Client: My target is bL21, a protein of the large ribosomal subunit from Actinomycetota. The site is a strand and its neighboring loops.

Target: MYAVIATGGKQVRVAEGQQVHVELLGLEQGASVDFTPVLVVDGDTVLATPTQLAGSKVSGRIVGSAAGPKINGFTYKRRTNQRRRYGHRQHYQVVEITSIAKG

Starting nanobody: QLQLVESGGGLVQAGGSMRLSCAASGSIDNYWVGWHRQAPGKQRELVAAIRDLITYNDDSVKGRFTISRDNTKNTVYLQMNSLKVEDTAVYYCARSDGRGYREFDYWGQGTQVTVSS

The predicted pose of the binder on its target:
């Protein structure tokens, strides 16, 4: 059985025991967090509508935080053909998926 | 300016259930809305919080309290089951202006919850 959660503008496939990177939630390490999934797949059974999913829950625990690779952006000045660079590093929290419950 | 109005508090026996409501006068989408409590002589503590499809519950109430929201009524609920005497406190609803749940900027007046043995 697996679920899909929506976080940070992305959909992430998760299974029990998996660690996943999610957007910063502002929660402390050790905090319990629950997600309402947007999809649950259990063998041949697929829960995909809000009504089917209403009782479903993906439970996790904050186990750490991480910064991803630095993502460089740049702007282009046409007159001088000069590139400007600026740094941006994506920050994540690491959630361990402790359970997935079907509604 | 955003207003938060709590209701639903009162006296309940230990083991009982109670639902608190927090009606918001403005948008709560993409903000943390939290239920906090302050027992006599203690610091205010966050009990549960919700942002969109994501919920947090403090370990002391996990499995007993459920936070939820009704977007049609712009209201956040705290369902409290299996209440214990130590749950006695004033419960406050608050909304953050930021992405974290530690800095709440708008607060309700509070509602008293008293759990008798």
């Amino acid at each position: 059985m697996y679920a899909v959660i929506a976080t940070g503008g992305k959909q992430v496939r998760v299974a029990e025991g998996q660690q996943v990177h999610v957007e910063l939630l502002g929660l402390e390490q050790g905090a319990s967090v629950d997600f309402t999934p947007v999809l649950v797949v259990d063998g041949d059974t697929v829960l995909a509508t809000p009504t089917q999913l209403a009782g479903s829950k993906v439970s996790g625990r904050i186990v750490g935080s991480a910064a991803g690779p630095k993502i460089n952006g740049f702007t282009y000045k046409r007159r001088t053909n000069q590139r400007r660079r600026y740094g941006h590093r994506q920050h994540y929290q690491v959630v361990e998926i402790t359970s997935i419950a079907k509604g | 300016q955003l207003q938060l109005v709590e209701s639903g508090g009162g006296l309940v026996q230990a083991g009982g259930s109670m639902r608190l409501s927090c009606a918001a006068s403005g948008s709560i989408d993409n903000y943390w809305v939290g239920w906090h409590r302050q027992a006599p002589g203690k610091q205010r503590e966050l009990v549960a919080a919700i942002r969109d499809l994501i919920t947090y519950n403090d370990d002391s109430v996990k499995g007993r309290f459920t936070i939820s929201r009704d977007n049609t009524k712009n209201t956040v609920y705290l369902q409290m089951n299996s209440l214990k005497v130590e749950d006695t406190a004033v419960y406050y609803c608050a909304r953050s202006d930021g992405r974290g749940y530690r800095e709440f900027d708008y607060w309700g007046q509070g509602t008293q919850v008293t759990v008798s043995s």

Consultant: Every structure and outcome here is a computed picture of the interface, with no experiment behind it. Numbering runs sequentially along each chain, without an antibody scheme. Each candidate is made from, and compared with, the best design so far: the baseline.

Client: In the binder's CDR2, Ile54 rests against target Leu25 and Phe35. What does I54P do?

Consultant: It is predicted to destabilize the complex severely, leaving no reliable pose. Proline probably fits this hydrophobic spot poorly and distorts the backbone that pairs with the target strand.

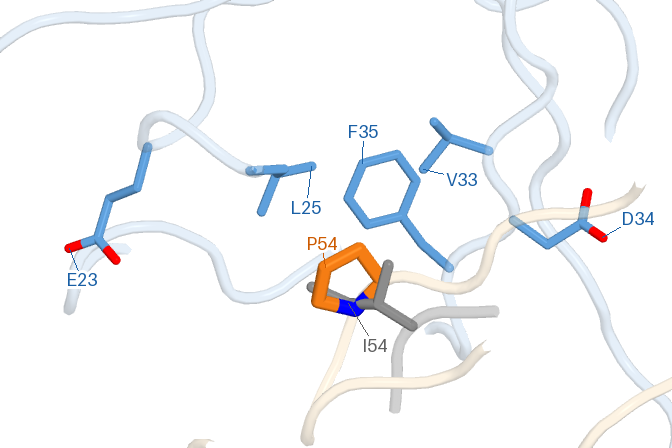
I54P, with the old side chain gray, the new one orange, and target residues, including Leu25 and Phe35, blue. Only one of the repeated predictions is pictured each time, with dashes for its possible hydrogen bonds; the description keeps to bonds found in a majority of the models.

Client: And I54V, at the same contact?

Consultant: Predicted affinity is about the same. Valine reaches both residues, so a smaller branched hydrophobic group seems sufficient. Ile54 stays.

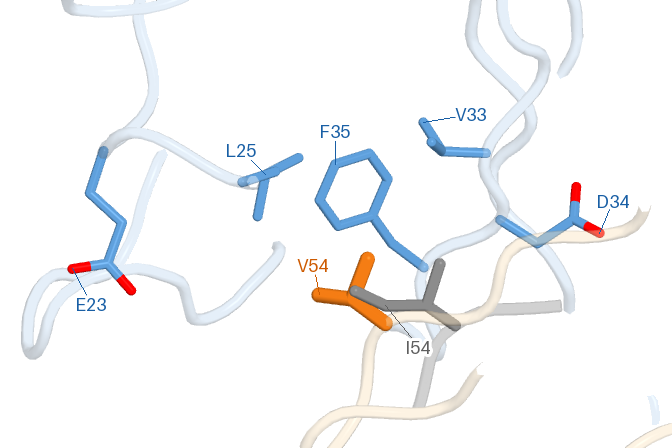
I54V beside target Leu25 and Phe35.

Client: Binder Asn57 only grazes target Asp34. What about N57D?

Consultant: Little change is expected, and the baseline stands. The aspartate sits near the like-charged Asp34, while binder Trp32 gains packing against target Leu25. Any repulsion appears small or offset.

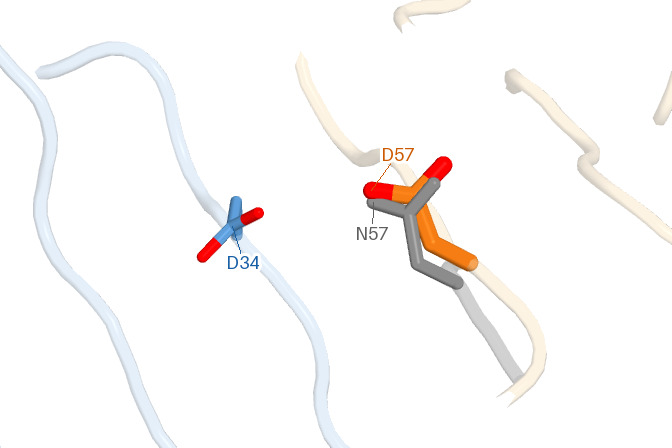
N57D beside target Asp34.

Client: Binder Tyr56 leans on target Leu27. How does Y56H fare?

Consultant: It is predicted to stabilize the complex and becomes the baseline. Histidine keeps that contact and hydrogen-bonds to the backbone of target Ser32, plausibly securing CDR2 along the strand. Binder Arg99 also gains a salt bridge with target Glu23.

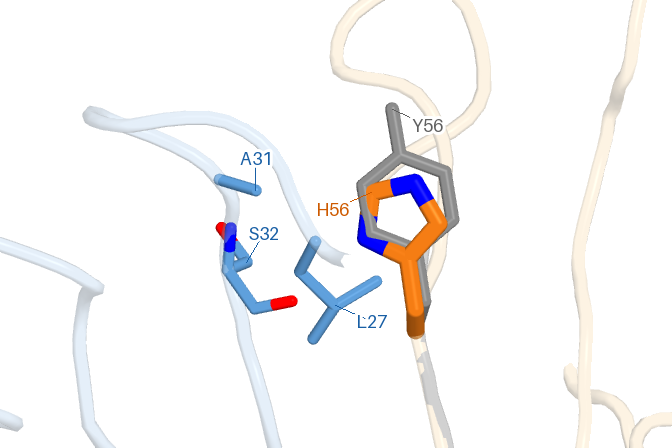
Y56H with target Leu27, Ala31 and Ser32.

Client: What about W32S+L53F? In CDR1, binder Trp32 touches target Leu25 and bonds to its backbone; binder Leu53 touches target Thr36 and pairs with its backbone.

Consultant: Predicted affinity holds level, so neither mutation is kept. The serine has no lasting contact, while Phe53 retains the backbone bond and reaches target Ala6. Binder Arg51 also settles against target Glu23. Losses and gains may cancel.

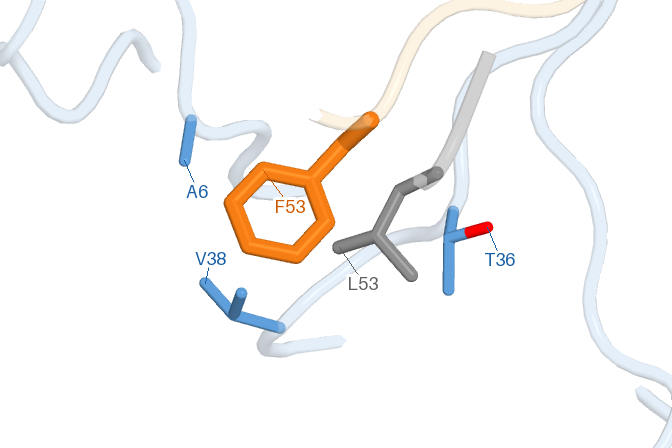
L53F with target Ala6, Thr36 and Val38.

Client: In CDR3, binder Gly100 just brushes target Leu25 and Gly26. What happens with G100I?

Consultant: It is expected to help, and joins the baseline. Isoleucine packs against target Leu24, and binder Tyr101 gains a backbone hydrogen bond with target Leu25. Covering the leucine probably helps seat the two loops together.

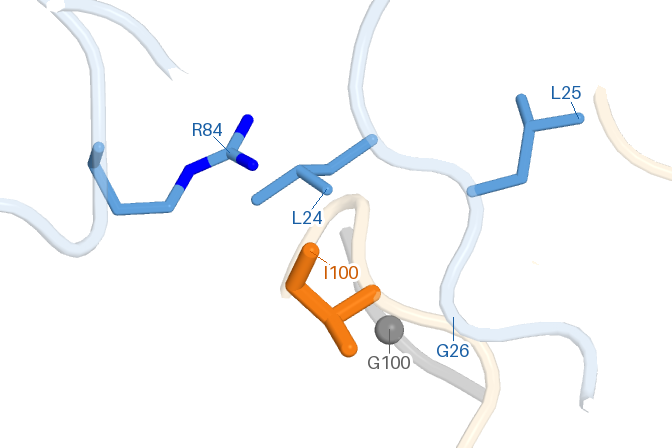
G100I with target Leu24, Leu25 and Gly26.

Client: Binder Ile54 now rests on target Phe35. What about I54N?

Consultant: Predicted affinity is far lower, and no dependable pose emerges. Asparagine is similar in size but polar, which suggests this spot needs a hydrophobic group.

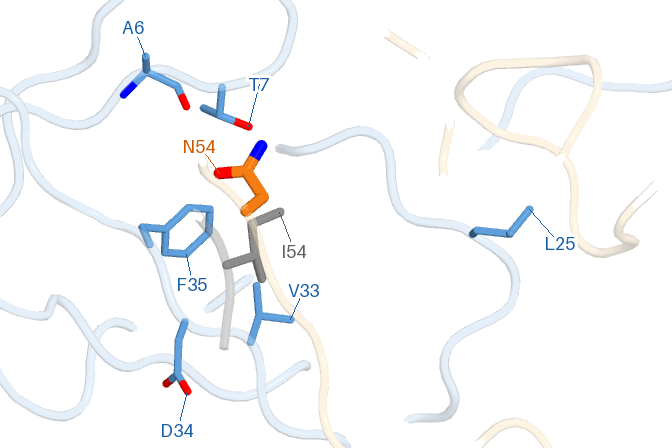
I54N with target Leu25, Val33 and Phe35.

Client: And L53G+R102I? Binder Leu53 lies against target Thr36, while binder Arg102 has no consistent partner.

Consultant: The pair is expected to hurt. Gly53 still hydrogen-bonds to Thr36 but loses the packing. Ile102 meets target Leu27, and binder Lys62 meets target Ser32. Glycine's missing side chain and flexibility could be the cost, though neither mutation is isolated.

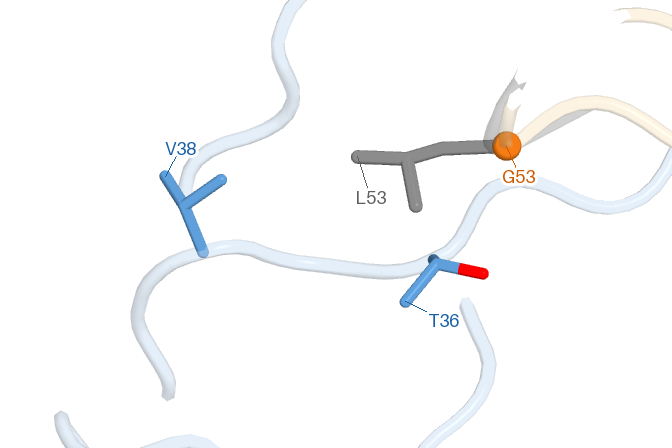
L53G with target Thr36 and Val38.

Client: Binder Arg51 forms a salt bridge with target Glu23, and binder Ile100 covers target Leu24. What does R51Y+I100L do?

Consultant: The complex is predicted to be about as stable, so the baseline stands. Tyr51 finds no steady partner, Leu100 covers target Leu24 and Leu25, and binder Arg99 bonds to the backbone of Leu24. The lost bridge seems dispensable or compensated.

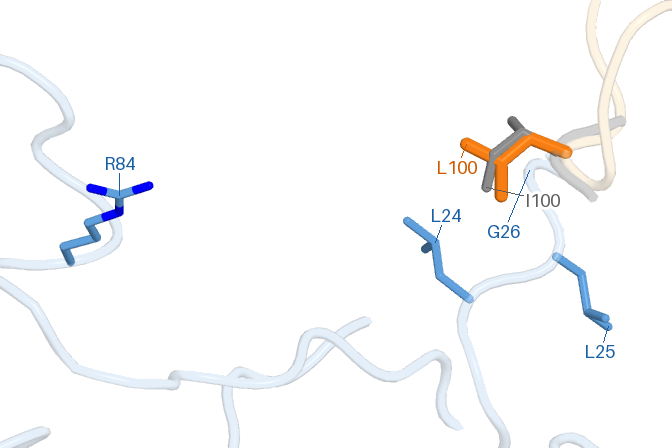
I100L with target Leu24, Leu25 and Gly26.

Client: What about I100S, again at the contact with target Leu24?

Consultant: That is predicted to destabilize the complex. Serine hydrogen-bonds to the leucine's backbone, which apparently cannot replace hydrophobic packing.

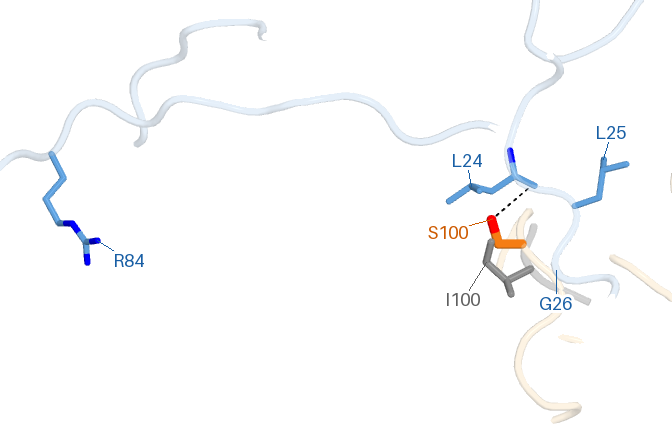
I100S with target Leu24, Leu25 and Gly26.

Client: How about T55S+Y101M? Binder Thr55 pairs with the backbone of target Asp34; binder Tyr101 pairs with target Leu25 and lies over Gly26 and Leu27.

Consultant: Predicted affinity is higher, and both mutations enter the baseline. The new residues keep the same contacts, and Lys62 in the binder's framework now touches target Ser32. The contacts don't clearly explain the gain, and neither mutation can be credited alone.

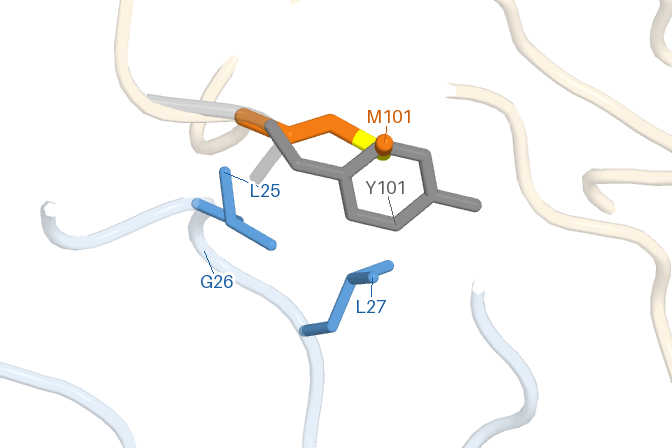
Y101M with target Leu25, Gly26 and Leu27.

Client: Binder Asn57 now bonds through its backbone to target Ser32. What does N57V do?

Consultant: It is expected to be neutral and isn't kept. The bond persists, presumably because it needs no particular side chain, and binder Lys62 gains a salt bridge with target Asp34.

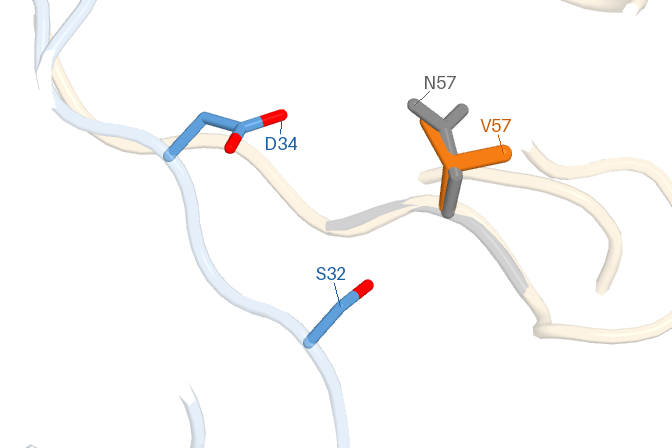
N57V with target Ser32 and Asp34.

Client: Binder His56 touches target Leu27 and Ala31 and bonds to the backbone of Ser32. And H56T?

Consultant: Predicted affinity hardly moves, so His56 stays. Threonine loses Ala31 but keeps Leu27 and the hydrogen bond. That bond, which tyrosine lacks, may be what matters here.

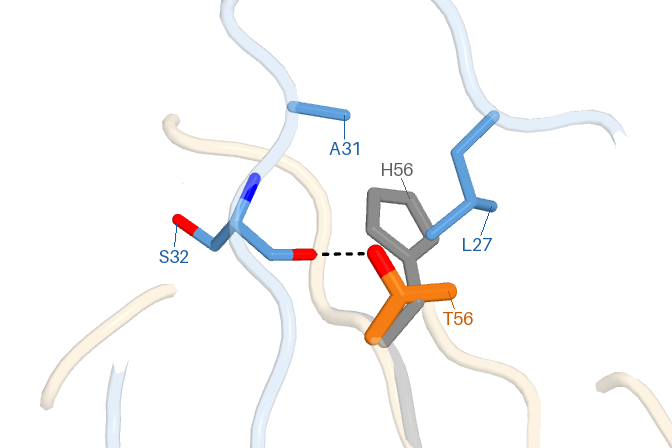
H56T with target Leu27, Ala31 and Ser32.

Client: What about R51D+S55D? Binder Arg51 now only skims target Glu23, Leu24 and Leu25, while binder Ser55 pairs with target Asp34.

Consultant: This candidate is expected to hurt badly, with no trustworthy pose to inspect. New negative charges near Glu23 and Asp34 could cause repulsion, but this pair alone cannot apportion blame.

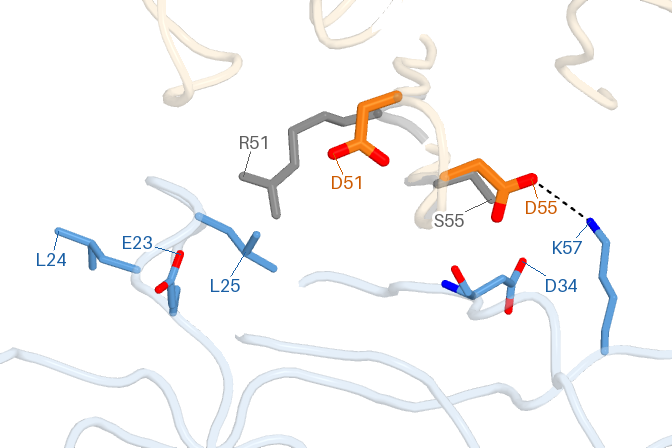
R51D+S55D with target Glu23, Asp34 and Lys57.

Client: Binder Ile100 still covers target Leu24. What does I100G do in this baseline?

Consultant: Predicted affinity is lower. Glycine merely grazes target Leu25, supporting the idea that packing against Leu24 matters.

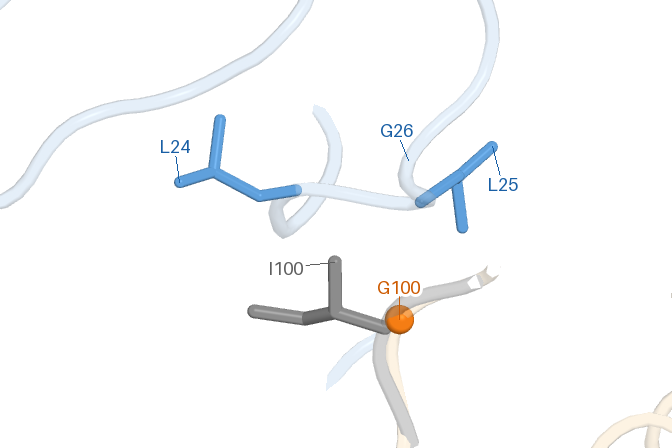
I100G with target Leu24, Leu25 and Gly26.

Client: And I100V, at that same contact?

Consultant: No real change is predicted, and Ile100 stays. Valine still reaches target Leu24, so hydrophobic character seems more important than exact shape.

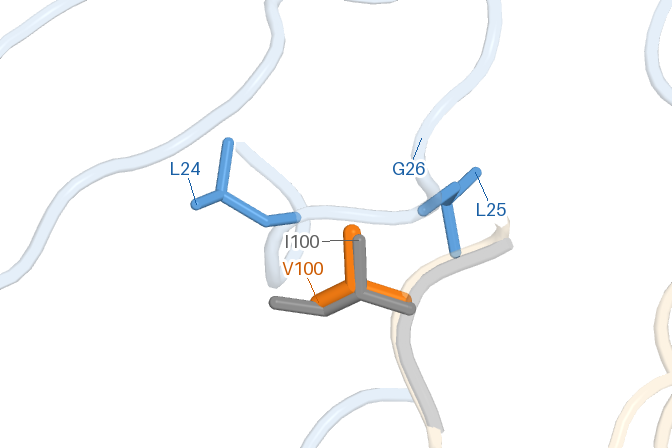
I100V with target Leu24, Leu25 and Gly26.

Client: What about N57Y, where the binder's backbone bonds to target Ser32?

Consultant: It is expected neither to help nor to hurt, so Asn57 remains. As with valine, the bond survives and binder Lys62 bridges to target Asp34. This side chain appears to matter little.

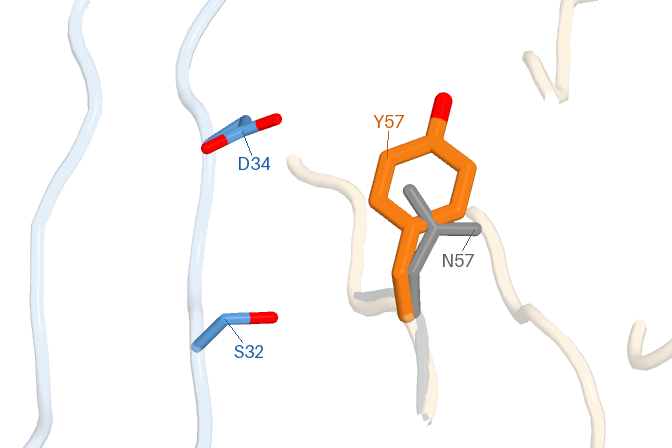
N57Y with target Ser32 and Asp34.

Client: And R51L, given the arginine's faint contact with target Glu23, Leu24 and Leu25?

Consultant: Predicted affinity is similar, and the baseline stands. Leucine only brushes target Leu25, suggesting that a positive charge is unnecessary here.

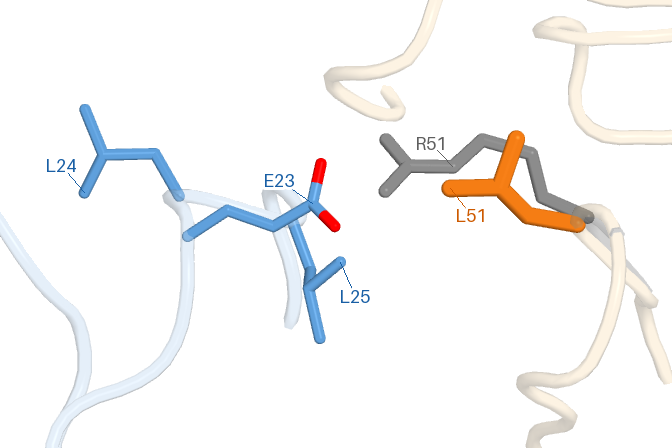
R51L with target Glu23, Leu24 and Leu25.

Client: Binder Ser55 pairs with the backbone of target Asp34. What does S55D do alone?

Consultant: Predicted stability is essentially unchanged, so Ser55 stays. Aspartate keeps the backbone bond, and a salt bridge with target Lys57 may offset its closeness to Asp34. The large loss with R51D+S55D therefore probably comes from Asp51, or from the two charges together.

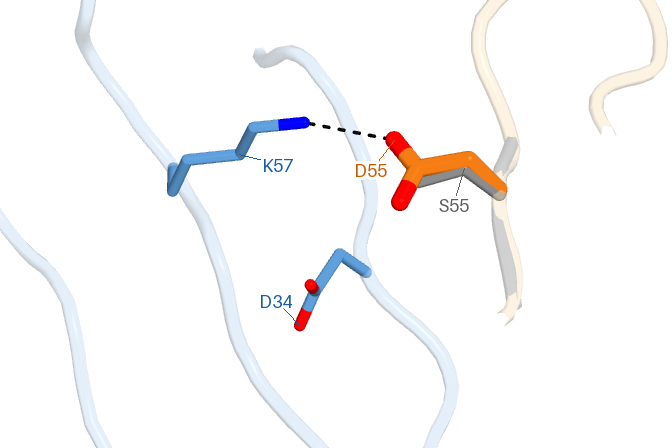
S55D with target Asp34 and Lys57.

Client: Which design comes out best overall?

Consultant: The one carrying T55S+Y56H+G100I+Y101M. Its predicted affinity is far higher than the starting nanobody's, and its interface is modelled with confidence.

Final design: QLQLVESGGGLVQAGGSMRLSCAASGSIDNYWVGWHRQAPGKQRELVAAIRDLISHNDDSVKGRFTISRDNTKNTVYLQMNSLKVEDTAVYYCARSDGRIMREFDYWGQGTQVTVSS

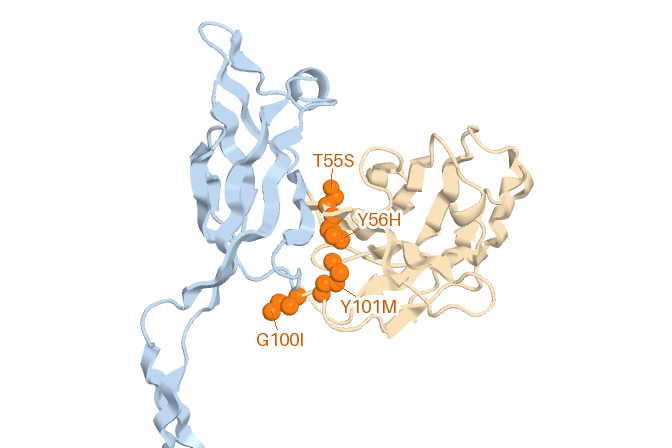
The final complex, with the target pale blue, the binder pale orange, and side chains that differ from the start as orange spheres.

Client: So what does this target want from a binder?

Consultant: The predictions favor backbone pairing supported by hydrophobic packing. In CDR2, binder positions 53 and 55 pair with target Thr36 and Asp34. Between them, position 54 wants isoleucine or valine against target Leu25 and Phe35. Position 56 favors histidine or threonine, which touch target Leu27 while bonding to the backbone of Ser32.

In CDR3, position 100 wants an aliphatic side chain on target Leu24. Position 101 pairs with target Leu25 and covers Gly26 and Leu27, with methionine favored there in combination with binder Ser55. Binder position 57 is tolerant, and 51 can do without arginine.

The predictions argue against proline or asparagine at 54, glycine or serine at 100, L53G combined with R102I, and aspartates at both 51 and 55.